The target is an Hpt domain-containing protein from Coprobacillaceae.

Target sequence: MNLKEAYQQFGGDYQGVMTRLQNEEMITRLAKKFIDDESYQSLKENLEKNNIDEAFRFVHTLKGICSNFGFNDLYESSCLLTEELRNRQTEHVEEYFKKITNDYEKVIQALKQLD

Starting nanobody: QVQLQESGGGLVQAGGSLRLSCAASGRTSDEGKMGWFRQAPGKEREFVAAILMENGSKNYADSVKGRFTISRDNAKNTVYLQMNSLKPEDTAVYYCAAIVLREGLRIRYYWGQGTQVTVSS

Here is the predicted structure of the unmutated complex.
Amino acid sequence: MNLKEAYQQFGGDYQGVMTRLQNEEMITRLAKKFIDDESYQSLKENLEKNNIDEAFRFVHTLKGICSNFGFNDLYESSCLLTEELRNRQTEHVEEYFKKITNDYEKVIQALKQLD
Amino acid sequence: QVQLQESGGGLVQAGGSLRLSCAASGRTSDEGKMGWFRQAPGKEREFVAAILMENGSKNYADSVKGRFTISRDNAKNTVYLQMNSLKPEDTAVYYCAAIVLREGLRIRYYWGQGTQVTVSS
Repeated sequence: MNLKEAYQQFGGDYQGVMTRLQNEEMITRLAKKFIDDESYQSLKENLEKNNIDEAFRFVHTLKGICSNFGFNDLYESSCLLTEELRNRQTEHVEEYFKKITNDYEKVIQALKQLD
Repeated sequence: QVQLQESGGGLVQAGGSLRLSCAASGRTSDEGKMGWFRQAPGKEREFVAAILMENGSKNYADSVKGRFTISRDNAKNTVYLQMNSLKPEDTAVYYCAAIVLREGLRIRYYWGQGTQVTVSS
């Protein structure tokens, strides 16, 4: 699977990341480092512990990564939870985290299939 | 923080040559890239050439392939753009750019102030 196909599969902005980084080899190499990034797992663990301040920190970090790499679906789901936790609200946390999990898994599966 | 300083711009006749330099200072990265973009009056900034810091791989815009060569001097933390067979269409402000990877997959973008290249007919 090539980089453009991977971005289509996980709902990414291929044109946007190409405009910013201009090099598919570099984008592929750096994006694949996301497979080992711990922001998602750390977010999950802190939500399970009801540690809202740390959960906010990790989802905000996840959002930033998604913005840089054009992971648009995951960026948008991360924004939802970032704003919920910024306001210290918990009503939608389970719903928004479920969206993050689905979008995150799409990204990871596609990145693992990159050539 | 990275600071980029361009030099080597100027006025040249069509068919001539120029060599641009970009010196980088500050915290750079082995996993980023350095390169050149250009912007002609009334046009969007466009990619010219880049070199990956990890392995030295080079990329060029189609409009400059075979005429421009990017290179680097790691000891001086400097990249160069050798521009040969210059055309009036190459007239632009040339910007050095760096993409630096930081901890946590943070990408930082740095730009030089630009150097004018003018190619007369």

All structures and binding outcomes here are computed predictions, not measurements.

Trial 1 makes L52N/L105K/R106Q in the starting nanobody, the first parent (residues are numbered sequentially). I'd call it a predicted loser for binding. In the parent, Leu52 in CDR2 rests against target Glu25 and Met26, Leu105 in CDR3 sits among target Lys33, Phe34, Asp37 and Ile65, and Arg106 grazes target Asn68. The variant cannot be placed reliably on the target. Making both leucines polar plausibly costs hydrophobic packing, though no single mutation can be blamed.

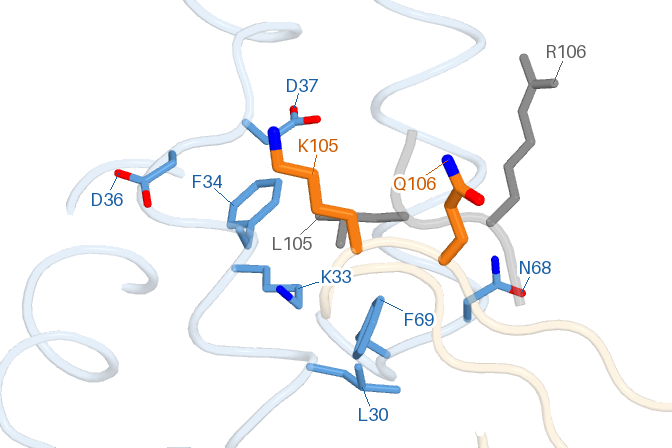
L105K/R106Q laid onto the parent's pose near target Lys33, Phe34, Asp37 and Asn68, with old side chains gray, new ones orange and target residues blue. In every panel, a dashed line is a polar contact in that particular model; a bond that most other predictions lack is treated as absent in the text.

Trial 2 incorporates L52K/S57K/L105F, which is predicted to reduce affinity. Both new CDR2 lysines replace residues near target Glu25, but any charge attraction is not enough to yield a trustworthy pose. Losing the Leu52 packing or crowding the Leu105 site with a ring could be responsible.

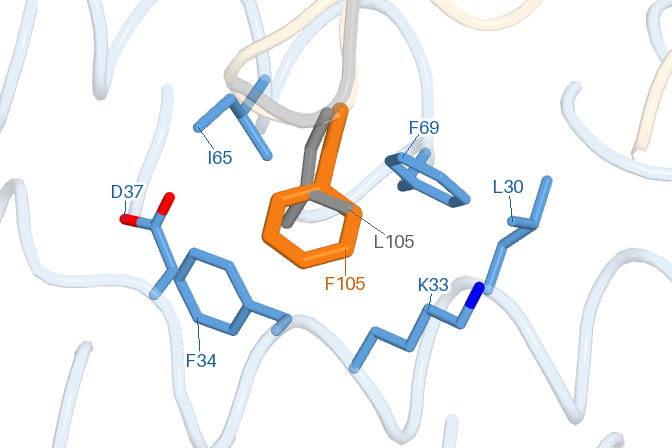
L105F among target Lys33, Phe34, Asp37 and Ile65.

Trial 3 is S57I/I107M, a variant that should bind less tightly than the parent. The parent's Ser57 only brushes target Glu25, whereas its CDR3 Ile107 lies against target Leu21, Asn68 and Phe69. A flexible methionine may fill that patch less well, but the variant's placement is uncertain and the two effects cannot be separated.

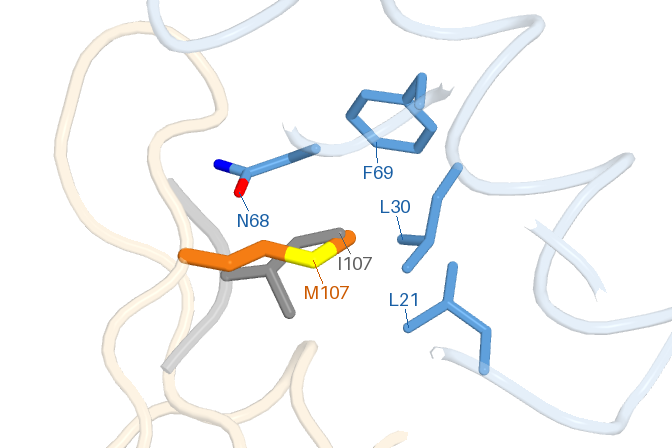
I107M beside target Leu21, Leu30, Asn68 and Phe69.

In trial 4, the binder with R106F should bind less avidly than the parent. Binder Arg106 makes only glancing contact with target Asn68, yet replacing it with an aromatic ring leaves no dependable binding mode. The contacts do not explain this loss.

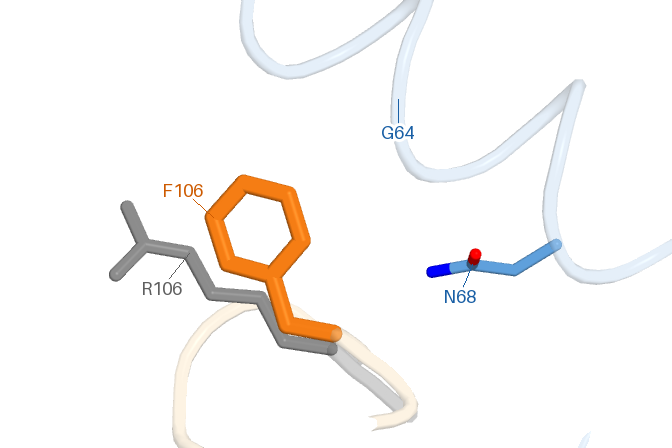
R106F near target Gly64 and Asn68.

In trial 5, L101W is introduced, and the predicted verdict for binding is impairment. Leu101 in CDR3 leans on target Leu30 and Lys33. Tryptophan is also hydrophobic but much larger, so a poor steric fit is a reasonable guess, with no firm pose to check it against.

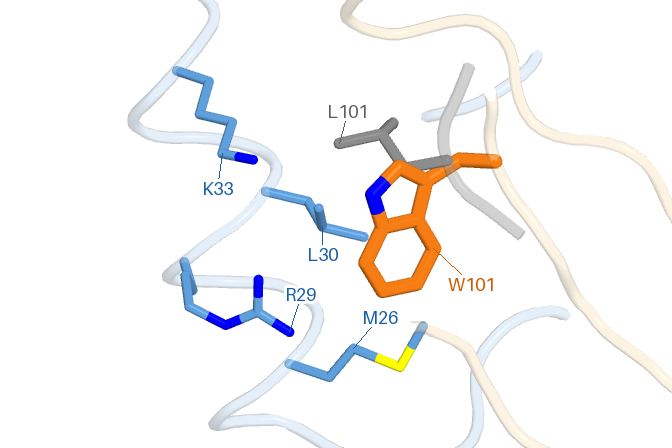
L101W with target Met26, Arg29, Leu30 and Lys33.

Trial 6 tests E31K/I99Y, which I'd call a loser for modelled binding. In the parent, CDR1 Glu31 forms a salt bridge with target Lys33 and a backbone hydrogen bond to target Arg29, while CDR3 Ile99 meets target Leu21 and Met26. The new lysine may be repelled by those basic residues, and the tyrosine may be too bulky. The variant's geometry is too uncertain to say which matters.

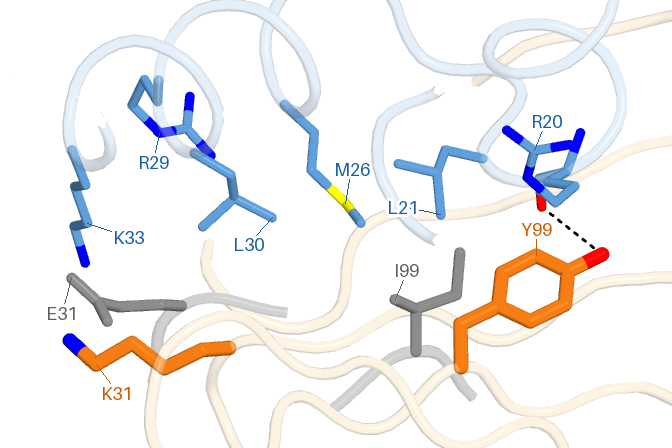
E31K/I99Y near target Leu21, Met26, Arg29 and Lys33.

Trial 7 incorporates L105I, which is expected to lower affinity. Size and hydrophobicity stay the same, but the side-chain branch moves closer to the backbone, and the complex is no longer well defined. This suggests that the site formed by target Lys33, Phe34, Asp37 and Ile65, or the binder loop itself, is sensitive to leucine's shape.

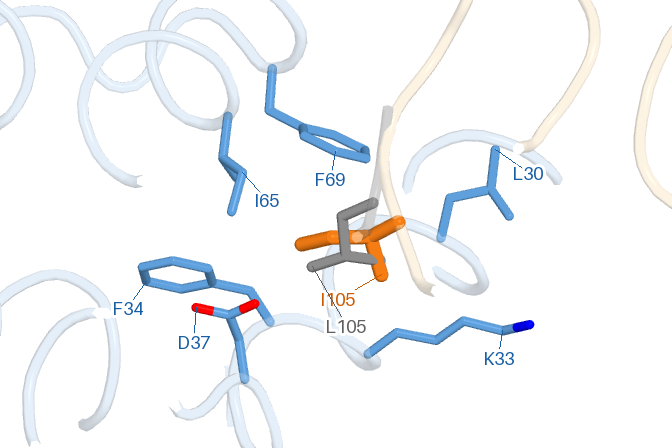
L105I among target Lys33, Phe34, Asp37 and Ile65.

Trial 8 gives the I99V/L105P/R106K variant, which should bind less tightly than the parent. No convincing pose emerges. Proline removes the reach of binder Leu105 toward target Phe34 and Ile65 and restricts the CDR3 backbone. That makes it a natural suspect, though the two milder substitutions come with it.

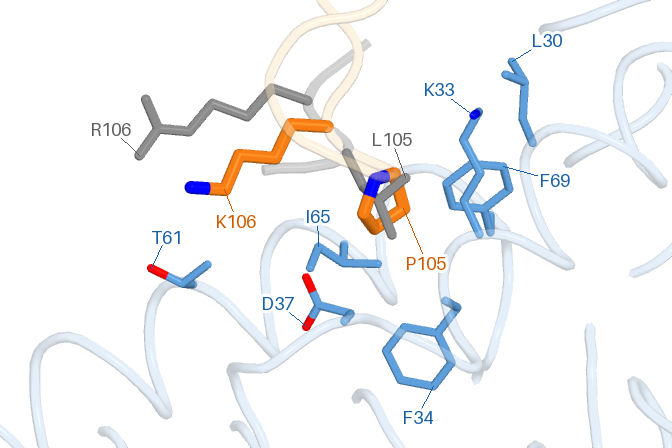
L105P/R106K near target Lys33, Phe34, Asp37 and Ile65.

In trial 9, the binder with E31Y/R106G should hold the target less avidly than the parent does. Tyrosine cannot replace the salt bridge from binder Glu31 to target Lys33, and glycine may loosen CDR3 between two packing residues. Both are inferences, since the variant has no reliable placement.

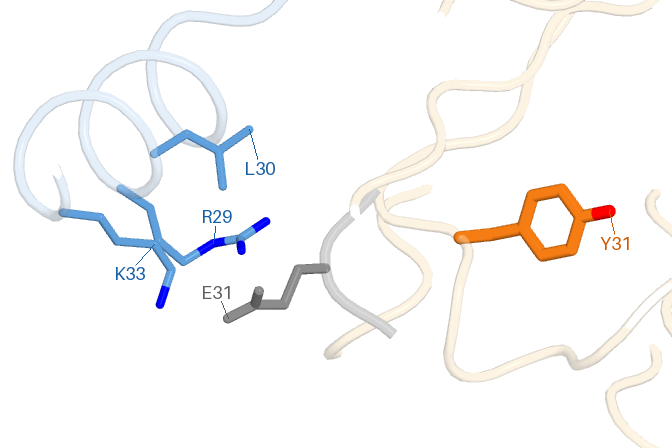
E31Y laid onto the parent's pose beside target Arg29, Leu30 and Lys33.

Trial 10 introduces G32A/L52I/R106L, and the computed verdict is impaired binding. In the parent, Gly32 skims target Met26, Leu52 covers target Glu25 and Met26, and Arg106 just reaches target Asn68. The new contacts cannot be read with confidence, but two of the mutations could disturb the fit around Met26.

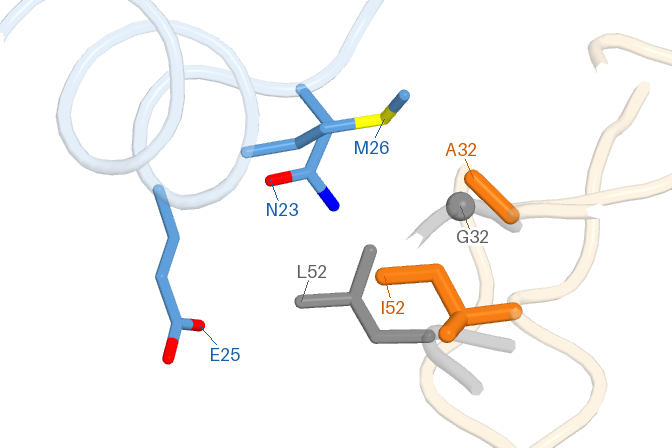
G32A/L52I with target Asn23, Glu25 and Met26.

Trial 11 takes G32A alone, and I'd call it a predicted loser. One added methyl group in CDR1 is enough to leave the pose in doubt, so it may have contributed in trial 10. The faint contact with target Met26 explains little; perhaps the loop needs glycine's small size or backbone freedom. The starting nanobody is still the parent.

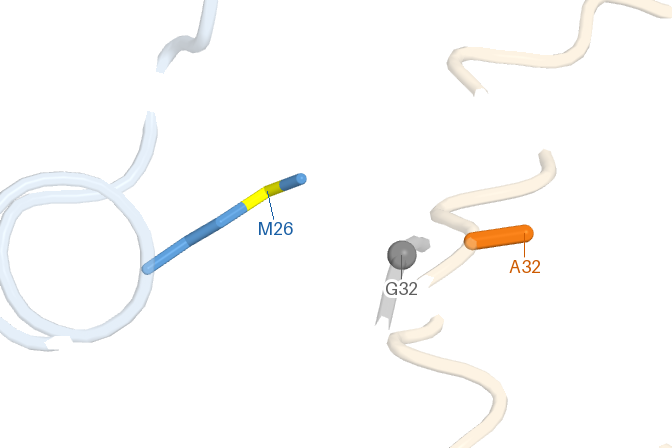
G32A beside target Met26.

Trial 12 incorporates I99V/I107L, which is predicted to boost affinity. Binder Val99 still touches target Leu21 and Met26, and Leu107 keeps target Leu21, Asn68 and Phe69, while binder Leu101 loses contact with target Leu30. With no new partners, the gain may reflect a better fit of aliphatic shapes to the same hydrophobic patch. Neither mutation is isolated, and both pass into the new parent.

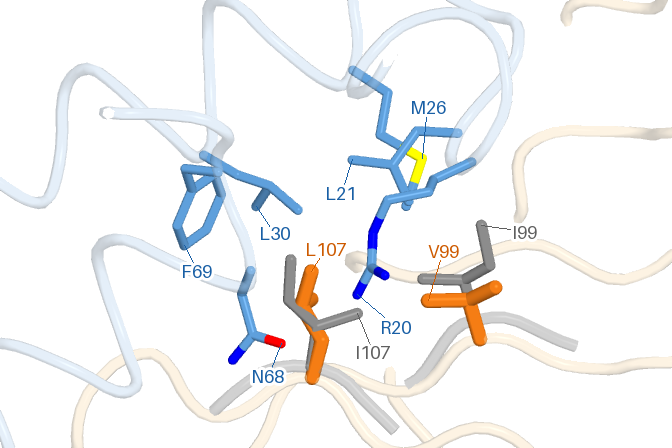
I99V/I107L with target Leu21, Met26, Asn68 and Phe69.

Trial 13 is K33R in the binder's CDR1, and this variant should bind more tightly than the parent. The lysine hydrogen-bonds to the backbone of target Leu21 and lies against Leu21 and Met26. Arginine keeps the Met26 contact and bonds to the backbone of target Arg20 instead. Its longer reach and planar donor group may suit that backbone better. K33R is carried forward.

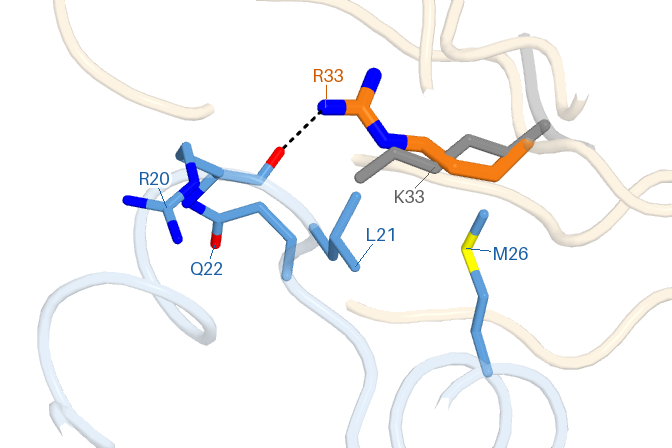
K33R near target Arg20, Leu21, Gln22 and Met26.

In trial 14, the binder with E31D/E54I/S57N should bind more avidly than the parent. Asp31 retains the salt bridge to target Lys33 and adds contact with target Leu30. Asn57 keeps the hydrogen bond that Ser57 makes to target Glu25 in this parent, packs against that residue, and also bonds to target Asn23. Ile54 gives up a salt bridge and packing with target Arg29, which it hardly reaches. The gains plausibly outweigh that loss, and all three mutations are kept.

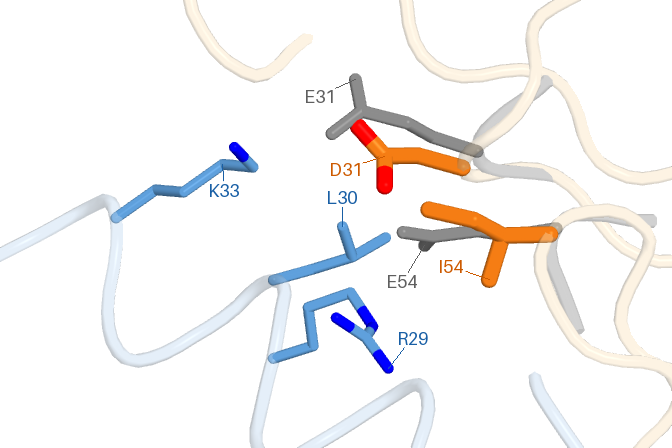
E31D/E54I with target Arg29, Leu30 and Lys33.

Trial 15 introduces D31T/L105V/L107Y, and the predicted verdict is severe impairment of binding. No credible pose remains. Threonine removes the charge that pairs with target Lys33, valine shortens the side chain facing target Phe34 and Ile65, and tyrosine puts a large ring where leucine fits against target Leu21 and Phe69. Any or all could contribute, and the parent stays.

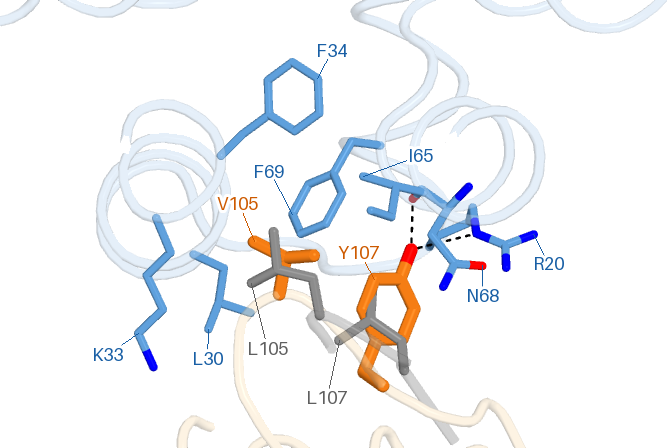
L105V/L107Y near target Phe34, Ile65, Asn68 and Phe69.

Trial 16 tests L52Q/V99I/L101M, which I'd call a loser for predicted binding. Gln52 hydrogen-bonds to target Glu25 and Arg29, and binder Asp31 gains a salt bridge to Arg29. However, binder Asn55 and Asn57 lose their bonds to Glu25, and binder Arg33 loses its bond to the target Arg20 backbone. Packing thins too: position 52 gives up target Asn23 and Glu25, position 99 target Met26, and position 101 target Lys33. The new polar contacts seem to displace a better network, and none of the mutations is kept.

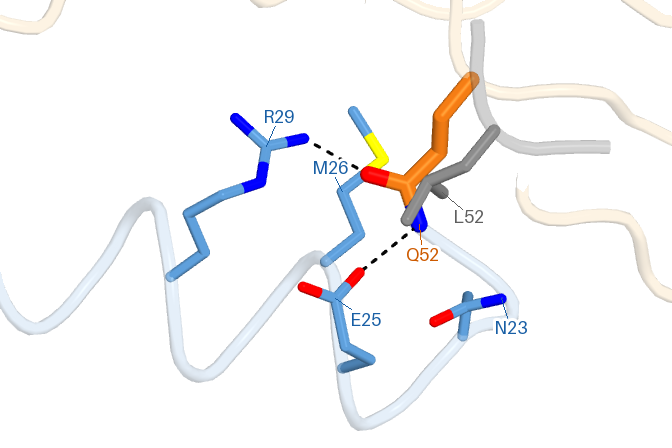
L52Q among target Asn23, Glu25, Met26 and Arg29.

Trial 17 gives the I54L/L107V/Y109F variant, which should bind far less tightly than the parent. Leu54 has no consistent partner, the shorter Val107 keeps target Asn68 and Phe69 but loses Leu21, and Phe109 lies against target Arg20 and Leu21 just as tyrosine does. Elsewhere, binder Asp31, Asn57 and Leu101 lose contacts with target Leu30, Asn23 and Lys33, respectively. Underfilling position 107 may unsettle the wider interface, although that mutation is not isolated. The parent stays.

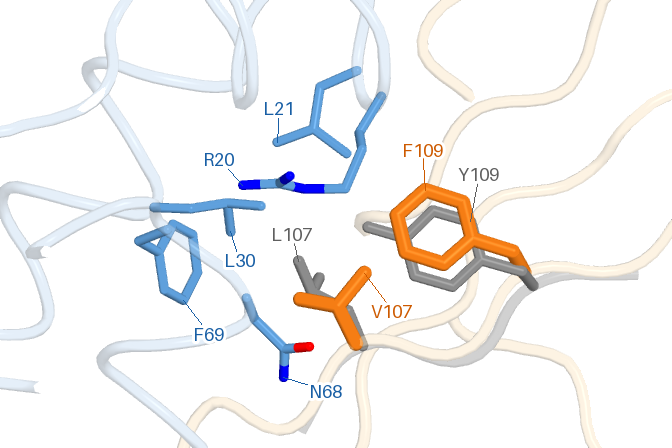
L107V/Y109F with target Arg20, Leu21, Asn68 and Phe69.

In trial 18, the binder with Y109D should bind more avidly than the parent. This CDR3 position trades aromatic packing against target Arg20 and Leu21 for a salt bridge with Arg20. Binder Leu107 gains packing and a backbone hydrogen bond with the same arginine, and binder Asp31 adds a salt bridge to target Arg29. A small complementary charge appears to suit Arg20 better than a ring does. Y109D joins the parent.

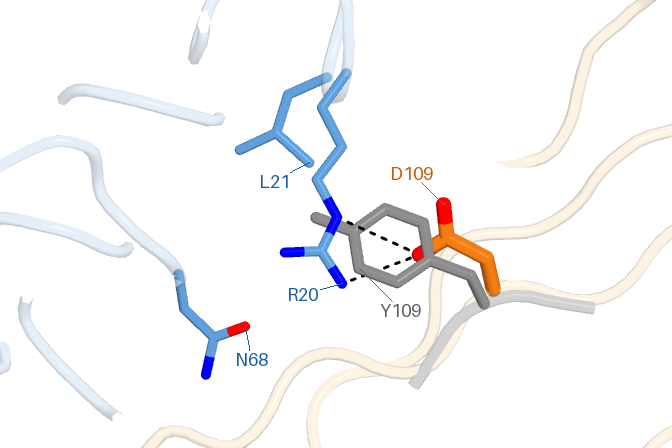
Y109D near target Arg20, Leu21 and Asn68.

Trial 19 introduces T28I/S29N/R108E, and the computed verdict for binding is improvement. CDR1 positions 28 and 29 have no lasting target contact before or after, and CDR3 position 108 only brushes target Arg20 either way. Binder Ile54 now settles against target Arg29. Reversing the charge near Arg20 may help at a distance, but the direct contacts do not explain the gain. All three mutations are retained.

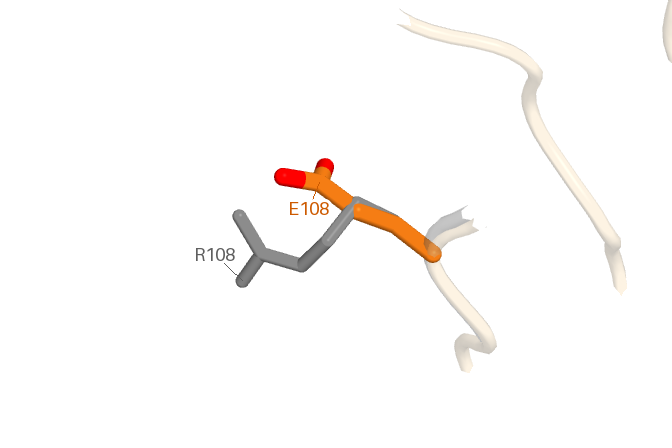
R108E, with no target residue close enough to be drawn.

The best design overall is that of trial 19, which is predicted to bind far better than the start and has a confidently modelled interface. It carries T28I/S29N/E31D/K33R/E54I/S57N/I99V/I107L/R108E/Y109D.

Final sequence: QVQLQESGGGLVQAGGSLRLSCAASGRINDDGRMGWFRQAPGKEREFVAAILMINGNKNYADSVKGRFTISRDNAKNTVYLQMNSLKPEDTAVYYCAAVVLREGLRLEDYWGQGTQVTVSS

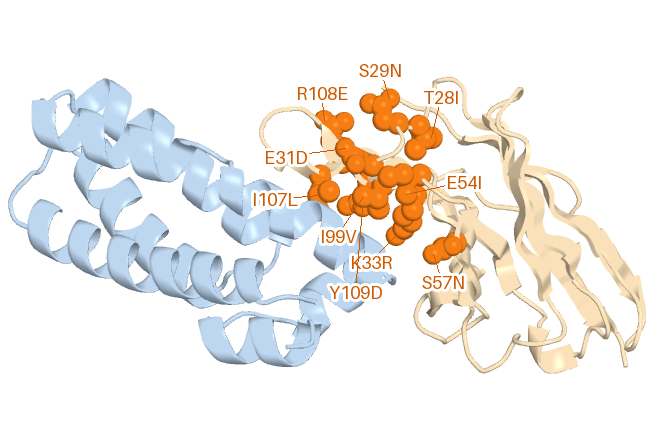
The whole final complex, with the target pale blue, the binder pale orange and the side chains that differ from the start as orange spheres.

For this target, the predictions favor a CDR3 core of aliphatic side chains with particular shapes. Binder Val99 covers target Leu21 and Met26, Leu101 meets target Leu30 and Lys33, Leu105 sits among target Lys33, Phe34, Asp37 and Ile65, and Leu107 spans target Arg20, Leu21, Asn68 and Phe69. Binder Leu52 extends the packing over target Asn23, Glu25 and Met26, with Ile54 against target Arg29 and framework Phe47 against target Gln22.

Around that core, they favor short acidic side chains facing the target's basic ones: binder Asp31 for Arg29 and Lys33, and binder Asp109 for Arg20. Hydrogen bonds complete the site. Binder Arg33 reaches the target Arg20 backbone, Asn55 and Asn57 engage target Glu25, and Asn59 bonds to target Asn23 and the Gln22 backbone.

The clearest things to avoid, each predicted to weaken the starting binder on its own, are alanine at 32, tryptophan at 101, isoleucine at 105 and phenylalanine at 106. Combined mutations argue more tentatively against removing the acid at 31, replacing Leu52, or putting methionine, valine or tyrosine at 107. Every variant that replaces Leu105 fares worse in the predictions, even when the replacement is just as hydrophobic.